# Editing an antibody Fv against a bacterial glycoside hydrolase

The surface this antibody covers is made of short stretches of helix and a loop, with hydrophobic and aromatic side chains set among polar and charged ones. It belongs to a bacterial glycoside hydrolase family protein, and the sequence may represent just one domain. All structures and binding outcomes here are computed, not measured.

Target sequence: MLSKKLVRYANSAVSCIYVPISAKMLASFIDFNYNVGEYRFCHSSTVELLNKREYEAACEGMRKYTLSG

Starting Fv: VH: EVHLQQSGPELVKPGASVKMSCKTSGYTFTRHFMHWMKQSHGKSLEWIGGINPSSGYTTYNQKFKVRATLTVGRSSSTAYMDLRSLTSEDSAVYYCVRADGYDPRRFIVWGAGTTVTVSS VL: DIVLTQSPGSLTVSLGQRATISCRASESVVRVFIDFMHWYQQKPGQSPKLLIYRASNLAFGIPARFNGSGSGTDFALTINPVEADDVATYFCQQTGTMQRTFGGGTKLEIK

This is the structural model for those sequences.
Amino acid sequence: MLSKKLVRYANSAVSCIYVPISAKMLASFIDFNYNVGEYRFCHSSTVELLNKREYEAACEGMRKYTLSG
Amino acid sequence: EVHLQQSGPELVKPGASVKMSCKTSGYTFTRHFMHWMKQSHGKSLEWIGGINPSSGYTTYNQKFKVRATLTVGRSSSTAYMDLRSLTSEDSAVYYCVRADGYDPRRFIVWGAGTTVTVSS
Amino acid sequence: DIVLTQSPGSLTVSLGQRATISCRASESVVRVFIDFMHWYQQKPGQSPKLLIYRASNLAFGIPARFNGSGSGTDFALTINPVEADDVATYFCQQTGTMQRTFGGGTKLEIK
């Protein structure tokens, strides 16, 4: 069951993703959204890569962003 | 106060190009996607495309992809749309629309529109 | 592209009555758990104004007499009670795909 906070960040993450995504990958991007915040998530190069269907590059960018952030 | 100031009306001949502008104020230009919409007189709306002003990344409606180019001038906080090879079917009002920062699928702030008339 | 079919094309109601406008999508606009259907009002000479987002959420400053409902492929906008200020054209919009599309519009008039 999703918490109130998890539901918020799931909704905002889905609102920025226009490509097919697995449940496992979506969970990772929801966690990323929670950690960096909705505004930064939606406008990040990581999400831009995801929306180009560059899944590996998007995941790599997510790891870099989280560590540097 | 958020404001989107669109360029004035254009009267052009078939085959010409038009470049219209959307000058923004009252917010941080690079933090919100900008979109463009077309509305033919008395008709529904069509989404043309969107641009991330920070990265320059663009997305286009397949219908307009060949003929439309979205750009930005970051120093002037201005979005541009260049529409090429115009026909009478391109006579319309063109809106720039700023997406919401928290939910970019919401189109809340609209310019007043630029009227383009293509005369035969 | 997802085609949105609005009905009726025009609607005439009395002040104080209920108006219902439907929008049917050619395929589901649900992504994960969200219905990406929105409603706009456009008065003559004005830019469109967002009324309802994600099927049923009122946009900021929109009166509660506007109500959105439905899911999947079938959606409705209900105005109850209709007031003189509601004379406008209403559009549905889906954002479930990159290729955002709009319905053909429904013109609301008061008799």
């Amino acid at each position: 069951m999703l918490s109130k906070k998890l539901v918020r960040y799931a909704n905002s993450a889905v609102s920025c993703i226009y490509v097919p995504i697995s449940a496992k990958m979506l969970a990772s991007f929801i966690d990323f959204n929670y950690n960096v915040g909705e505004y930064r998530f939606c406008h990040s190069s990581t999400v831009e890569l995801l929306n180009k269907r560059e899944y590996e590059a998007a995941c790599e960018g997510m790891r870099k962003y989280t560590l540097s952030g | 106060e958020v404001h989107l100031q669109q360029s004035g009306p254009e009267l052009v001949k078939p085959g010409a190009s038009v470049k219209m502008s959307c000058k923004t104020s009252g917010y941080t230009f690079t933090r919100h996607f900008m979109h463009w919409m077309k509305q033919s007189h008395g008709k529904s709306l069509e989404w043309i495309g969107g641009i991330n002003p920070s990265s320059g990344y663009t997305t286009y409606n397949q219908k307009f992809k060949v003929r439309a180019t979205l750009t930005v001038g970051r120093s002037s906080s201005t979005a541009y749309m260049d529409l090429r090879s115009l026909t009478s079917e391109d006579s319309a009002v063109y809106y720039c629309v700023r997406a919401d920062g928290y939910d970019p699928r919401r189109f809340i702030v609209w310019g007043a529109g630029t009227t383009v008339t293509v005369s035969s | 592209d997802i085609v949105l079919t609005q009905s009726p094309g025009s609607l005439t109601v009395s002040l104080g009555q209920r108006a219902t406008i439907s929008c049917r999508a050619s395929e589901s606009v649900v992504r994960v758990f969200i219905d990406f259907m929105h409603w706009y009002q456009q008065k003559p000479g004005q830019s469109p104004k967002l009324l309802i987002y994600r099927a049923s959420n009122l946009a900021f400053g929109i009166p509660a007499r506007f109500n959105g409902s439905g899911s999947g492929t079938d959606f409705a906008l209900t105005i109850n009670p209709v007031e003189a200020d509601d004379v406008a054209t209403y559009f549905c919009q889906q954002t479930g795909t990159m290729q955002r599309t709009f319905g053909g519009g429904t013109k609301l008039e008061i008799k």

Antibody residues carry the label VH or VL, and unlabelled residues belong to the target. Numbering is sequential along each chain. Each mutant is made from the best design so far, called the parent, and compared with it.

## VH His32Tyr and VL Thr95Met

What happens when side chains in CDR-H1 and CDR-L3 both grow?

Prediction: A large loss, with no reliable pose for the mutant. In the parent, VH His32 hydrogen-bonds to Tyr39 and VL Thr95 only grazes Tyr18. Either larger replacement might crowd the interface, but their effects cannot be separated.

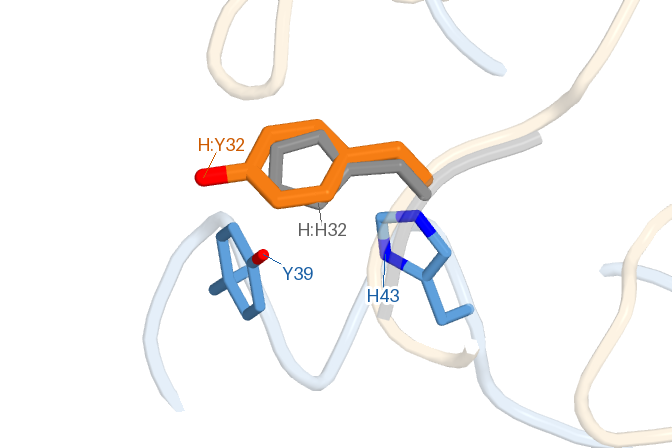
VH His32Tyr laid onto the parent's pose beside Tyr39 and His43, with the old side chain gray, the new one orange and target residues blue. In every panel, a dashed line is a polar contact in that particular model; the text follows the consensus of the predictions, so the two can differ.

## VH Arg31Asp

How does reversing a charge in CDR-H1 affect binding?

Prediction: Essentially no change, so the parent stays. Like arginine, aspartate rests against Tyr39 and keeps the backbone hydrogen bonds to Tyr39 and His43. It adds a hydrogen bond to Tyr39, while VH Tyr102 loses contact with Glu38. Bonding through the backbone may explain the indifference to charge.

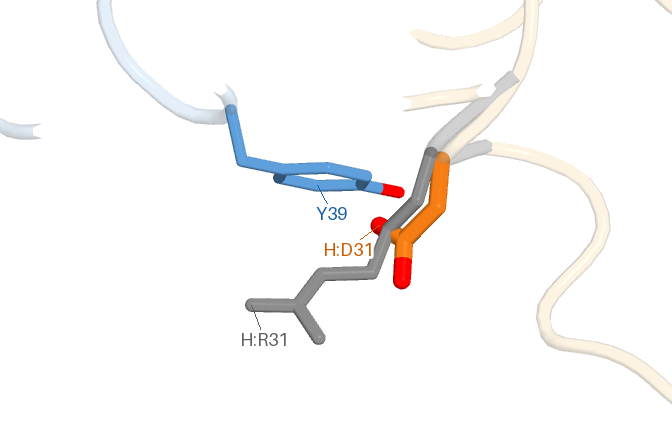
VH Arg31Asp beside Tyr39.

## VH Arg105Asp

What does the same reversal do in CDR-H3?

Prediction: The loss is large, and the complex cannot be modelled with confidence. VH Arg105 hydrogen-bonds to the backbone of Val14, Ser15 and Ile17 and lies against Ser15 and Tyr18. Arginine is a long hydrogen-bond donor suited to backbone carbonyls, and short, negative aspartate probably can neither reach nor satisfy them.

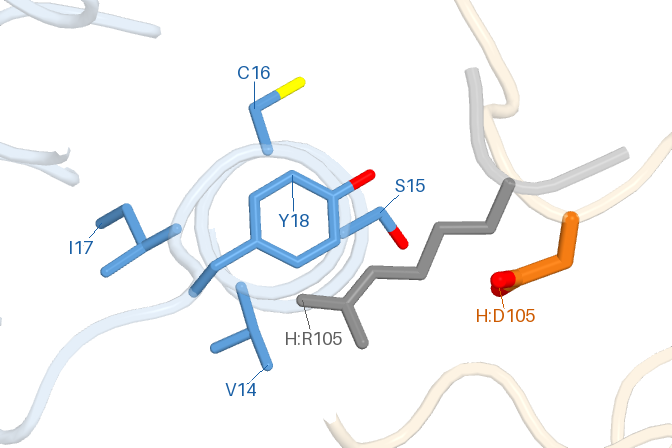
VH Arg105Asp laid onto the parent's pose, with Val14, Ser15, Cys16, Ile17 and Tyr18.

## VL Met98Leu

How does a branched side chain compare with a flexible one in CDR-L3?

Prediction: A loss, and methionine is retained. Both residues pack against Tyr18. VH Tyr102 loses Glu38, but that also happens with VH Arg31Asp at no apparent cost, so the contacts leave this result unexplained.

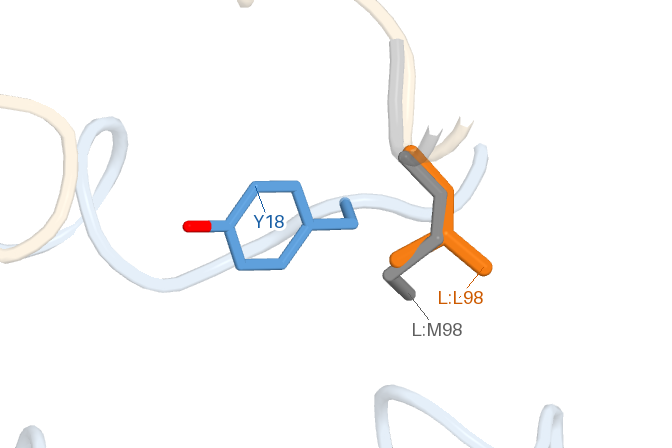
VL Met98Leu beside Tyr18.

## VH His32Ala and VH Tyr57Glu

What follows from trimming a CDR-H1 ring and making a CDR-H2 ring acidic?

Prediction: The mutant comes out level with the parent and is set aside. VH Ala32 gives up the hydrogen bond to Tyr39 and merely brushes His43. Where VH Tyr57 packs against Glu48 and Lys52, glutamate keeps the Glu48 contact and forms a salt bridge with Lys52. VL Met98 gains Asn51, and VH Tyr102 loses Glu38. These changes may offset one another, but the histidine's bond appears dispensable here.

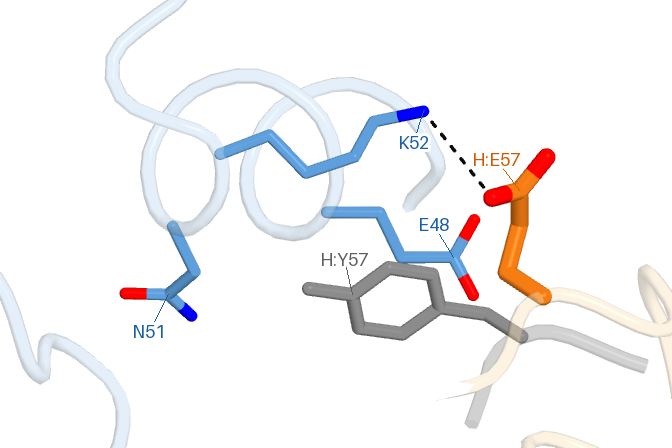
VH Tyr57Glu with Glu48, Asn51 and Lys52.

## VH Arg31Tyr and VL Ile34Leu

What comes of an aromatic ring in CDR-H1 and a shifted branch point in CDR-L1?

Prediction: A gain, and both edits pass into the new parent. VH Tyr31 keeps the packing on Tyr39 and the backbone bond to His43, but drops the backbone bond to Tyr39. VL Leu34 touches Asn11 and Val14, as isoleucine does, while VL Val32 loses Leu26. A better fit of either side chain is possible, though the contacts show no clear cause.

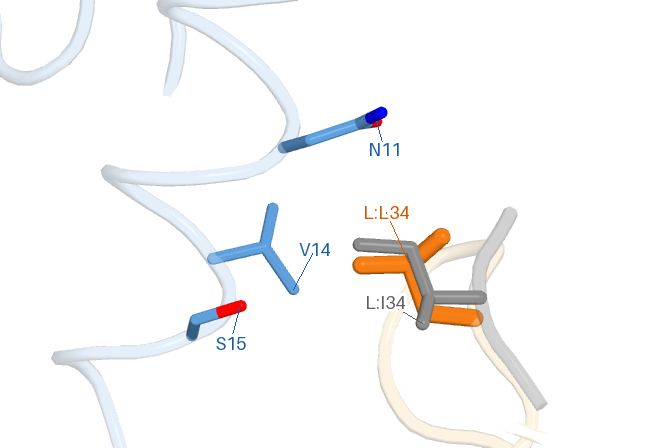
VL Ile34Leu with Asn11, Ser15 and Val14.

## VH Tyr31Asp

How does a small acid compare with the new ring?

Prediction: No real difference, so tyrosine remains. Aspartate keeps the Tyr39 packing and the His43 bond, restores the backbone bond to Tyr39 and adds another hydrogen bond to it. VL Phe33 gains Asn11, and VH Tyr102 loses Glu38. Since aspartate matches both arginine and tyrosine here, the preceding gain probably owes more to VL Leu34.

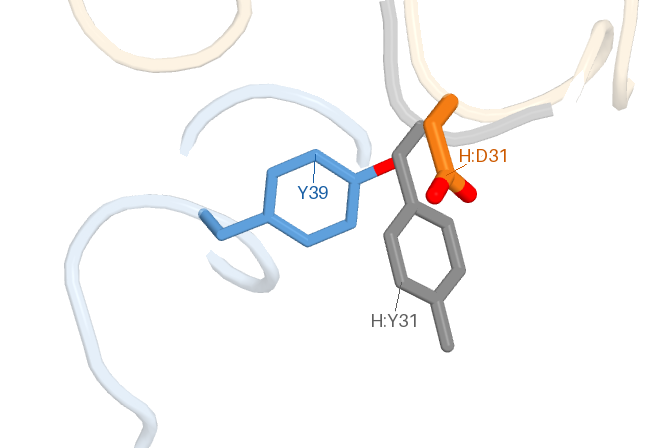
VH Tyr31Asp beside Tyr39.

## VH Tyr31Leu and VL Arg100Leu

What is the effect of placing leucine in both CDR-H1 and CDR-L3?

Prediction: Binding holds about steady, and neither edit is kept. VH Leu31 retains the backbone bond to His43 but no longer packs on Tyr39. VL Leu100 cannot make arginine's hydrogen bond to Tyr18 and finds no lasting contact, while VL Phe33 gains Asn11. Neither lost interaction seems essential in this setting.

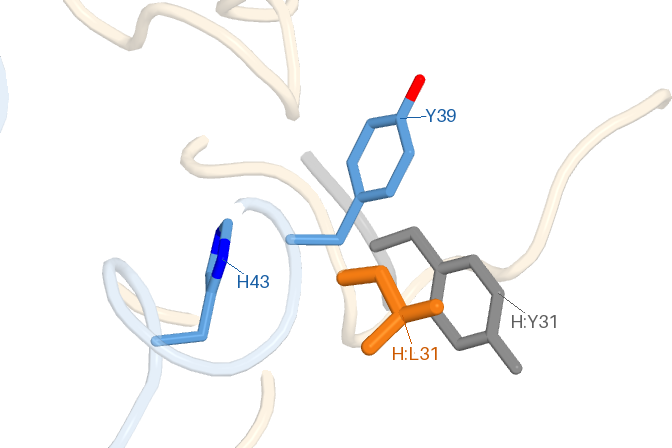
VH Tyr31Leu with Tyr39 and His43.

## VL Arg31Tyr

What happens when a CDR-L1 arginine becomes aromatic?

Prediction: This edit brings a gain and joins the parent. Arginine only skims Val14, whereas tyrosine packs against Val14, Ile17, Tyr18 and Val19 and hydrogen-bonds to the Val19 backbone. The likely reason is that its ring covers a largely hydrophobic patch while its hydroxyl finds a polar partner.

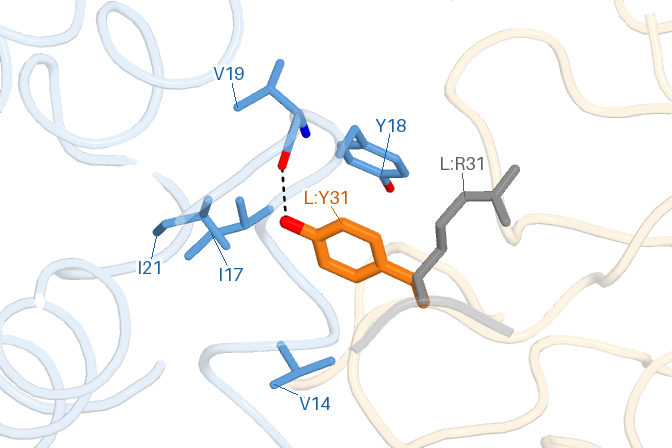
VL Arg31Tyr with Val14, Ile17, Tyr18, Val19 and Ile21.

## VH Tyr31Asp alongside VL Tyr31

How does this CDR-H1 aspartate fare with the altered CDR-L1?

Prediction: Again no appreciable change, and the parent stands. Aspartate adds hydrogen bonding to Tyr39 while preserving tyrosine's packing there and its backbone bond to His43. The extra bonding may only repay the cost of taking a charged group out of water.

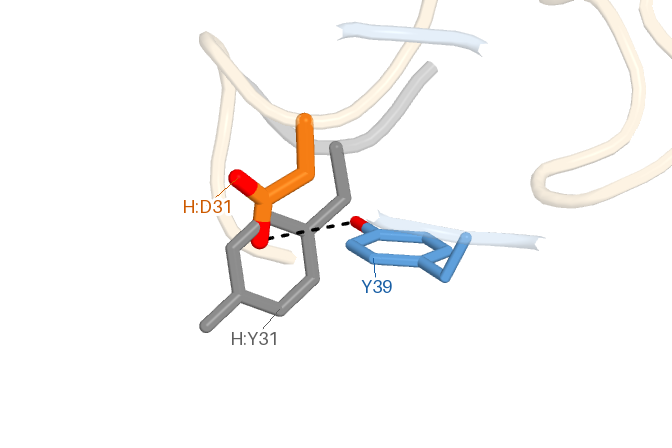
VH Tyr31Asp next to Tyr39.

## VH Asn52Thr and VL Val30Lys

What do a different polar residue in CDR-H2 and a new charge in CDR-L1 do?

Prediction: The pair is neutral and is not carried forward. VH Asn52 hydrogen-bonds to Glu48, while threonine only lightly touches Glu48 and His43. Neither valine nor lysine at VL position 30 makes a stable target contact. VH Ser55, which also bonds to Glu48 in the parent, may make the asparagine expendable.

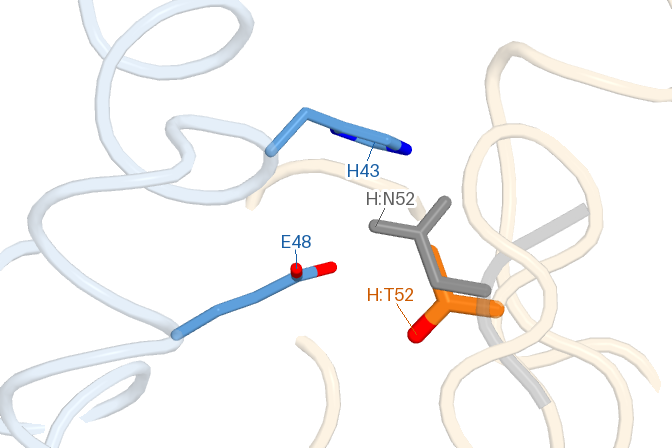
VH Asn52Thr with His43 and Glu48.

## VH Tyr31Lys

How does a positive charge compare with the CDR-H1 ring?

Prediction: Neither gain nor loss, leaving the parent in place. Lysine packs on Tyr39 as tyrosine does, keeps the backbone bond to His43 and regains the one to Tyr39. This fits a position that works mainly through its backbone.

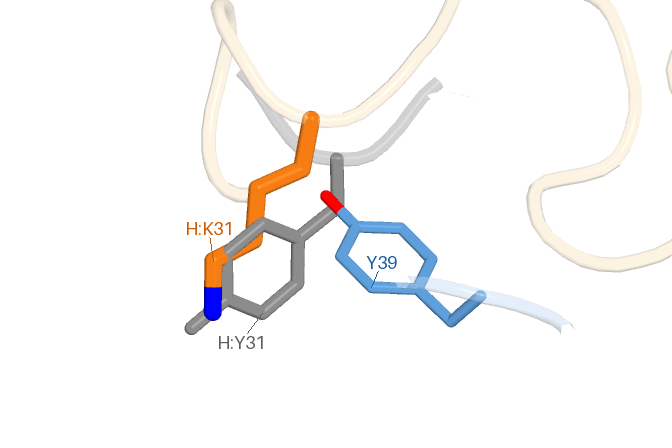
VH Tyr31Lys beside Tyr39.

## VL Tyr31Glu and VL Thr97Ser

What results from an acid in CDR-L1 and one less methyl group in CDR-L3?

Prediction: A large loss, with no dependable pose. The parent's VL Tyr31 covers Val14, Ile17, Tyr18 and Val19 and bonds to the Val19 backbone, while VL Thr97 scarcely meets Tyr18. Glutamate is the likelier cause, though it is not tested alone. Because earlier designs dock with arginine here, a negative charge by this patch may matter beyond the missing ring.

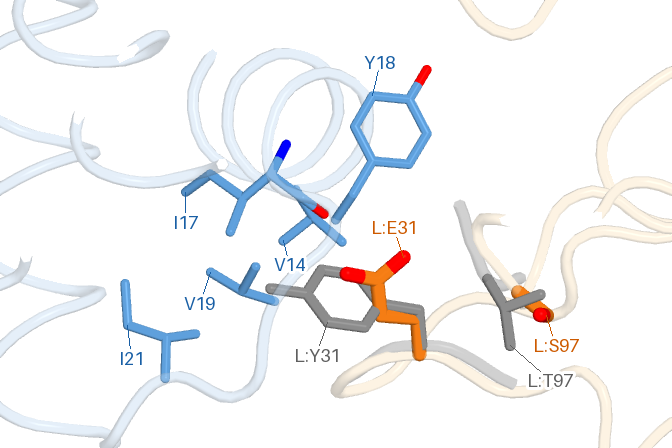
VL Tyr31Glu and VL Thr97Ser with Val14, Ile17, Tyr18, Val19 and Ile21.

## VH Tyr31Asn and VH Arg105His

How does the design respond to an amide in CDR-H1 and an imidazole in CDR-H3?

Prediction: This mutant suffers a large loss and cannot be placed confidently. At stake are the contacts of VH Tyr31 with Tyr39 and His43, and the bonds from VH Arg105 to the Val14, Ser15 and Ile17 backbone. Given the tolerance of VH position 31, suspicion falls on histidine, which, like aspartate, lacks arginine's reach and array of donors.

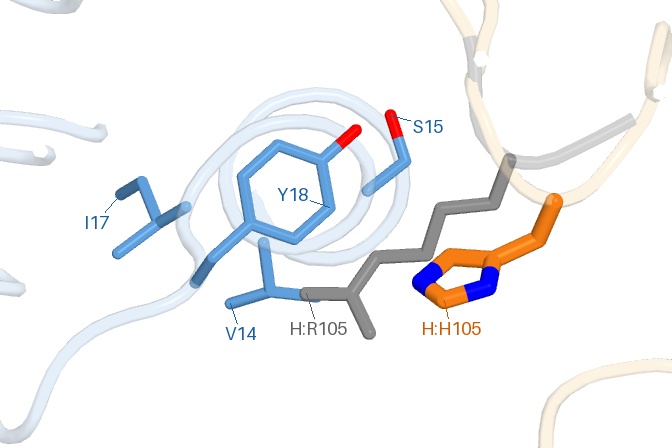
VH Arg105His with Val14, Ser15, Ile17 and Tyr18.

## VL Met98Leu alongside VL Tyr31 and VL Leu34

What does this CDR-L3 leucine do in the current parent?

Prediction: Little changes, and methionine stays. Leucine again takes over the packing on Tyr18. The earlier loss from this edit may depend on the surrounding design, but the contacts do not show why.

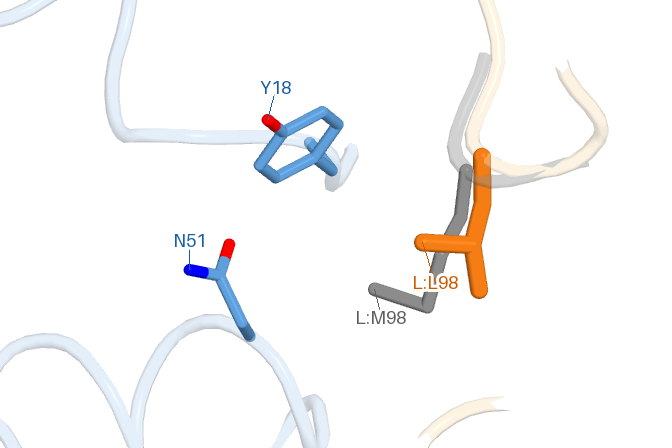
VL Met98Leu with Tyr18 and Asn51.

## VH Tyr31Thr and VH Tyr102Met

What happens when CDR-H1 and CDR-H3 each give up a tyrosine?

Prediction: The result is a gain, and this mutant becomes the parent. VH Thr31 keeps the Tyr39 packing and His43 bond and recovers the backbone bond to Tyr39. VH Met102 packs against both Glu38 and Tyr39, where tyrosine reaches only Glu38. Flexible methionine may settle better against the target's ring, but neither edit is tested alone.

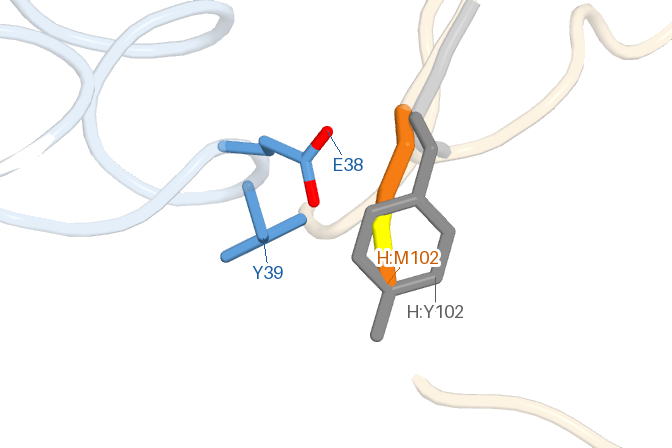
VH Tyr102Met with Glu38 and Tyr39.

## VH Thr31Asp and VH Phe33His

What is the effect of making CDR-H1 more polar?

Prediction: A loss, so the parent is kept. VH Asp31 preserves threonine's contacts and adds a hydrogen bond to Tyr39. VH Phe33 packs against His43, but the smaller, more polar histidine hardly touches it. With aspartate neutral in earlier mutants, the weakened ring packing is the more plausible cause.

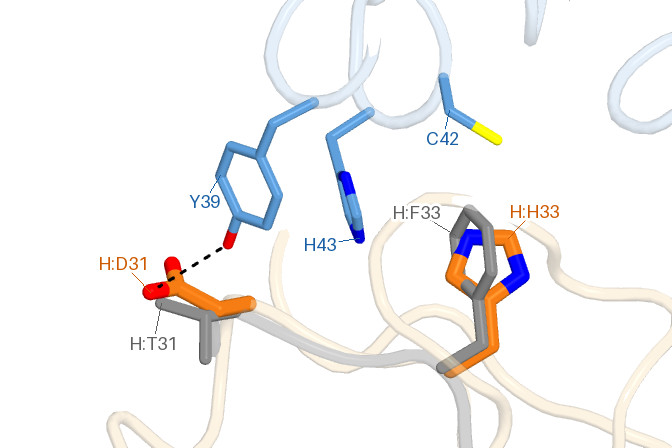
VH Thr31Asp and VH Phe33His with Tyr39, Cys42 and His43.

## The resulting design

The best design carries VH Arg31Thr, VH Tyr102Met, VL Arg31Tyr and VL Ile34Leu. It shows a large predicted gain over the start, with a confidently modelled interface.

Final Fv: VH: EVHLQQSGPELVKPGASVKMSCKTSGYTFTTHFMHWMKQSHGKSLEWIGGINPSSGYTTYNQKFKVRATLTVGRSSSTAYMDLRSLTSEDSAVYYCVRADGMDPRRFIVWGAGTTVTVSS VL: DIVLTQSPGSLTVSLGQRATISCRASESVVYVFLDFMHWYQQKPGQSPKLLIYRASNLAFGIPARFNGSGSGTDFALTINPVEADDVATYFCQQTGTMQRTFGGGTKLEIK

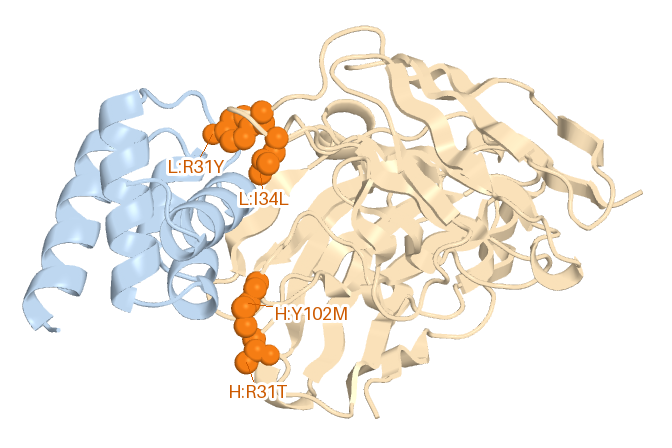
The whole final complex, with the target pale blue, the binder pale orange and side chains that differ from the start as orange spheres.

## What this target wants from a binder

Along the stretch from Val14 to Val19, the predictions favor arginine at VH 105 to bond with the backbone, and tyrosine at VL 31 to cover the hydrophobic side chains. Leucine at VL 34 appears to suit Asn11 and Val14. Methionine at VL 98, against Tyr18, does as well as leucine or better.

Around Glu38, Tyr39 and His43, they favor phenylalanine at VH 33 and methionine at VH 102, the latter seen only with VH Thr31. VH 31 otherwise accepts varied side chains. Near Glu48 and Lys52, VH 52 and VH 57 tolerate the edits tried, without predicted benefit.

The predictions argue most clearly against shortening VH Arg105. On the weaker evidence of paired edits, they also discourage an acid at VL 31, histidine at VH 33, and enlarging VH 32 and VL 95 together.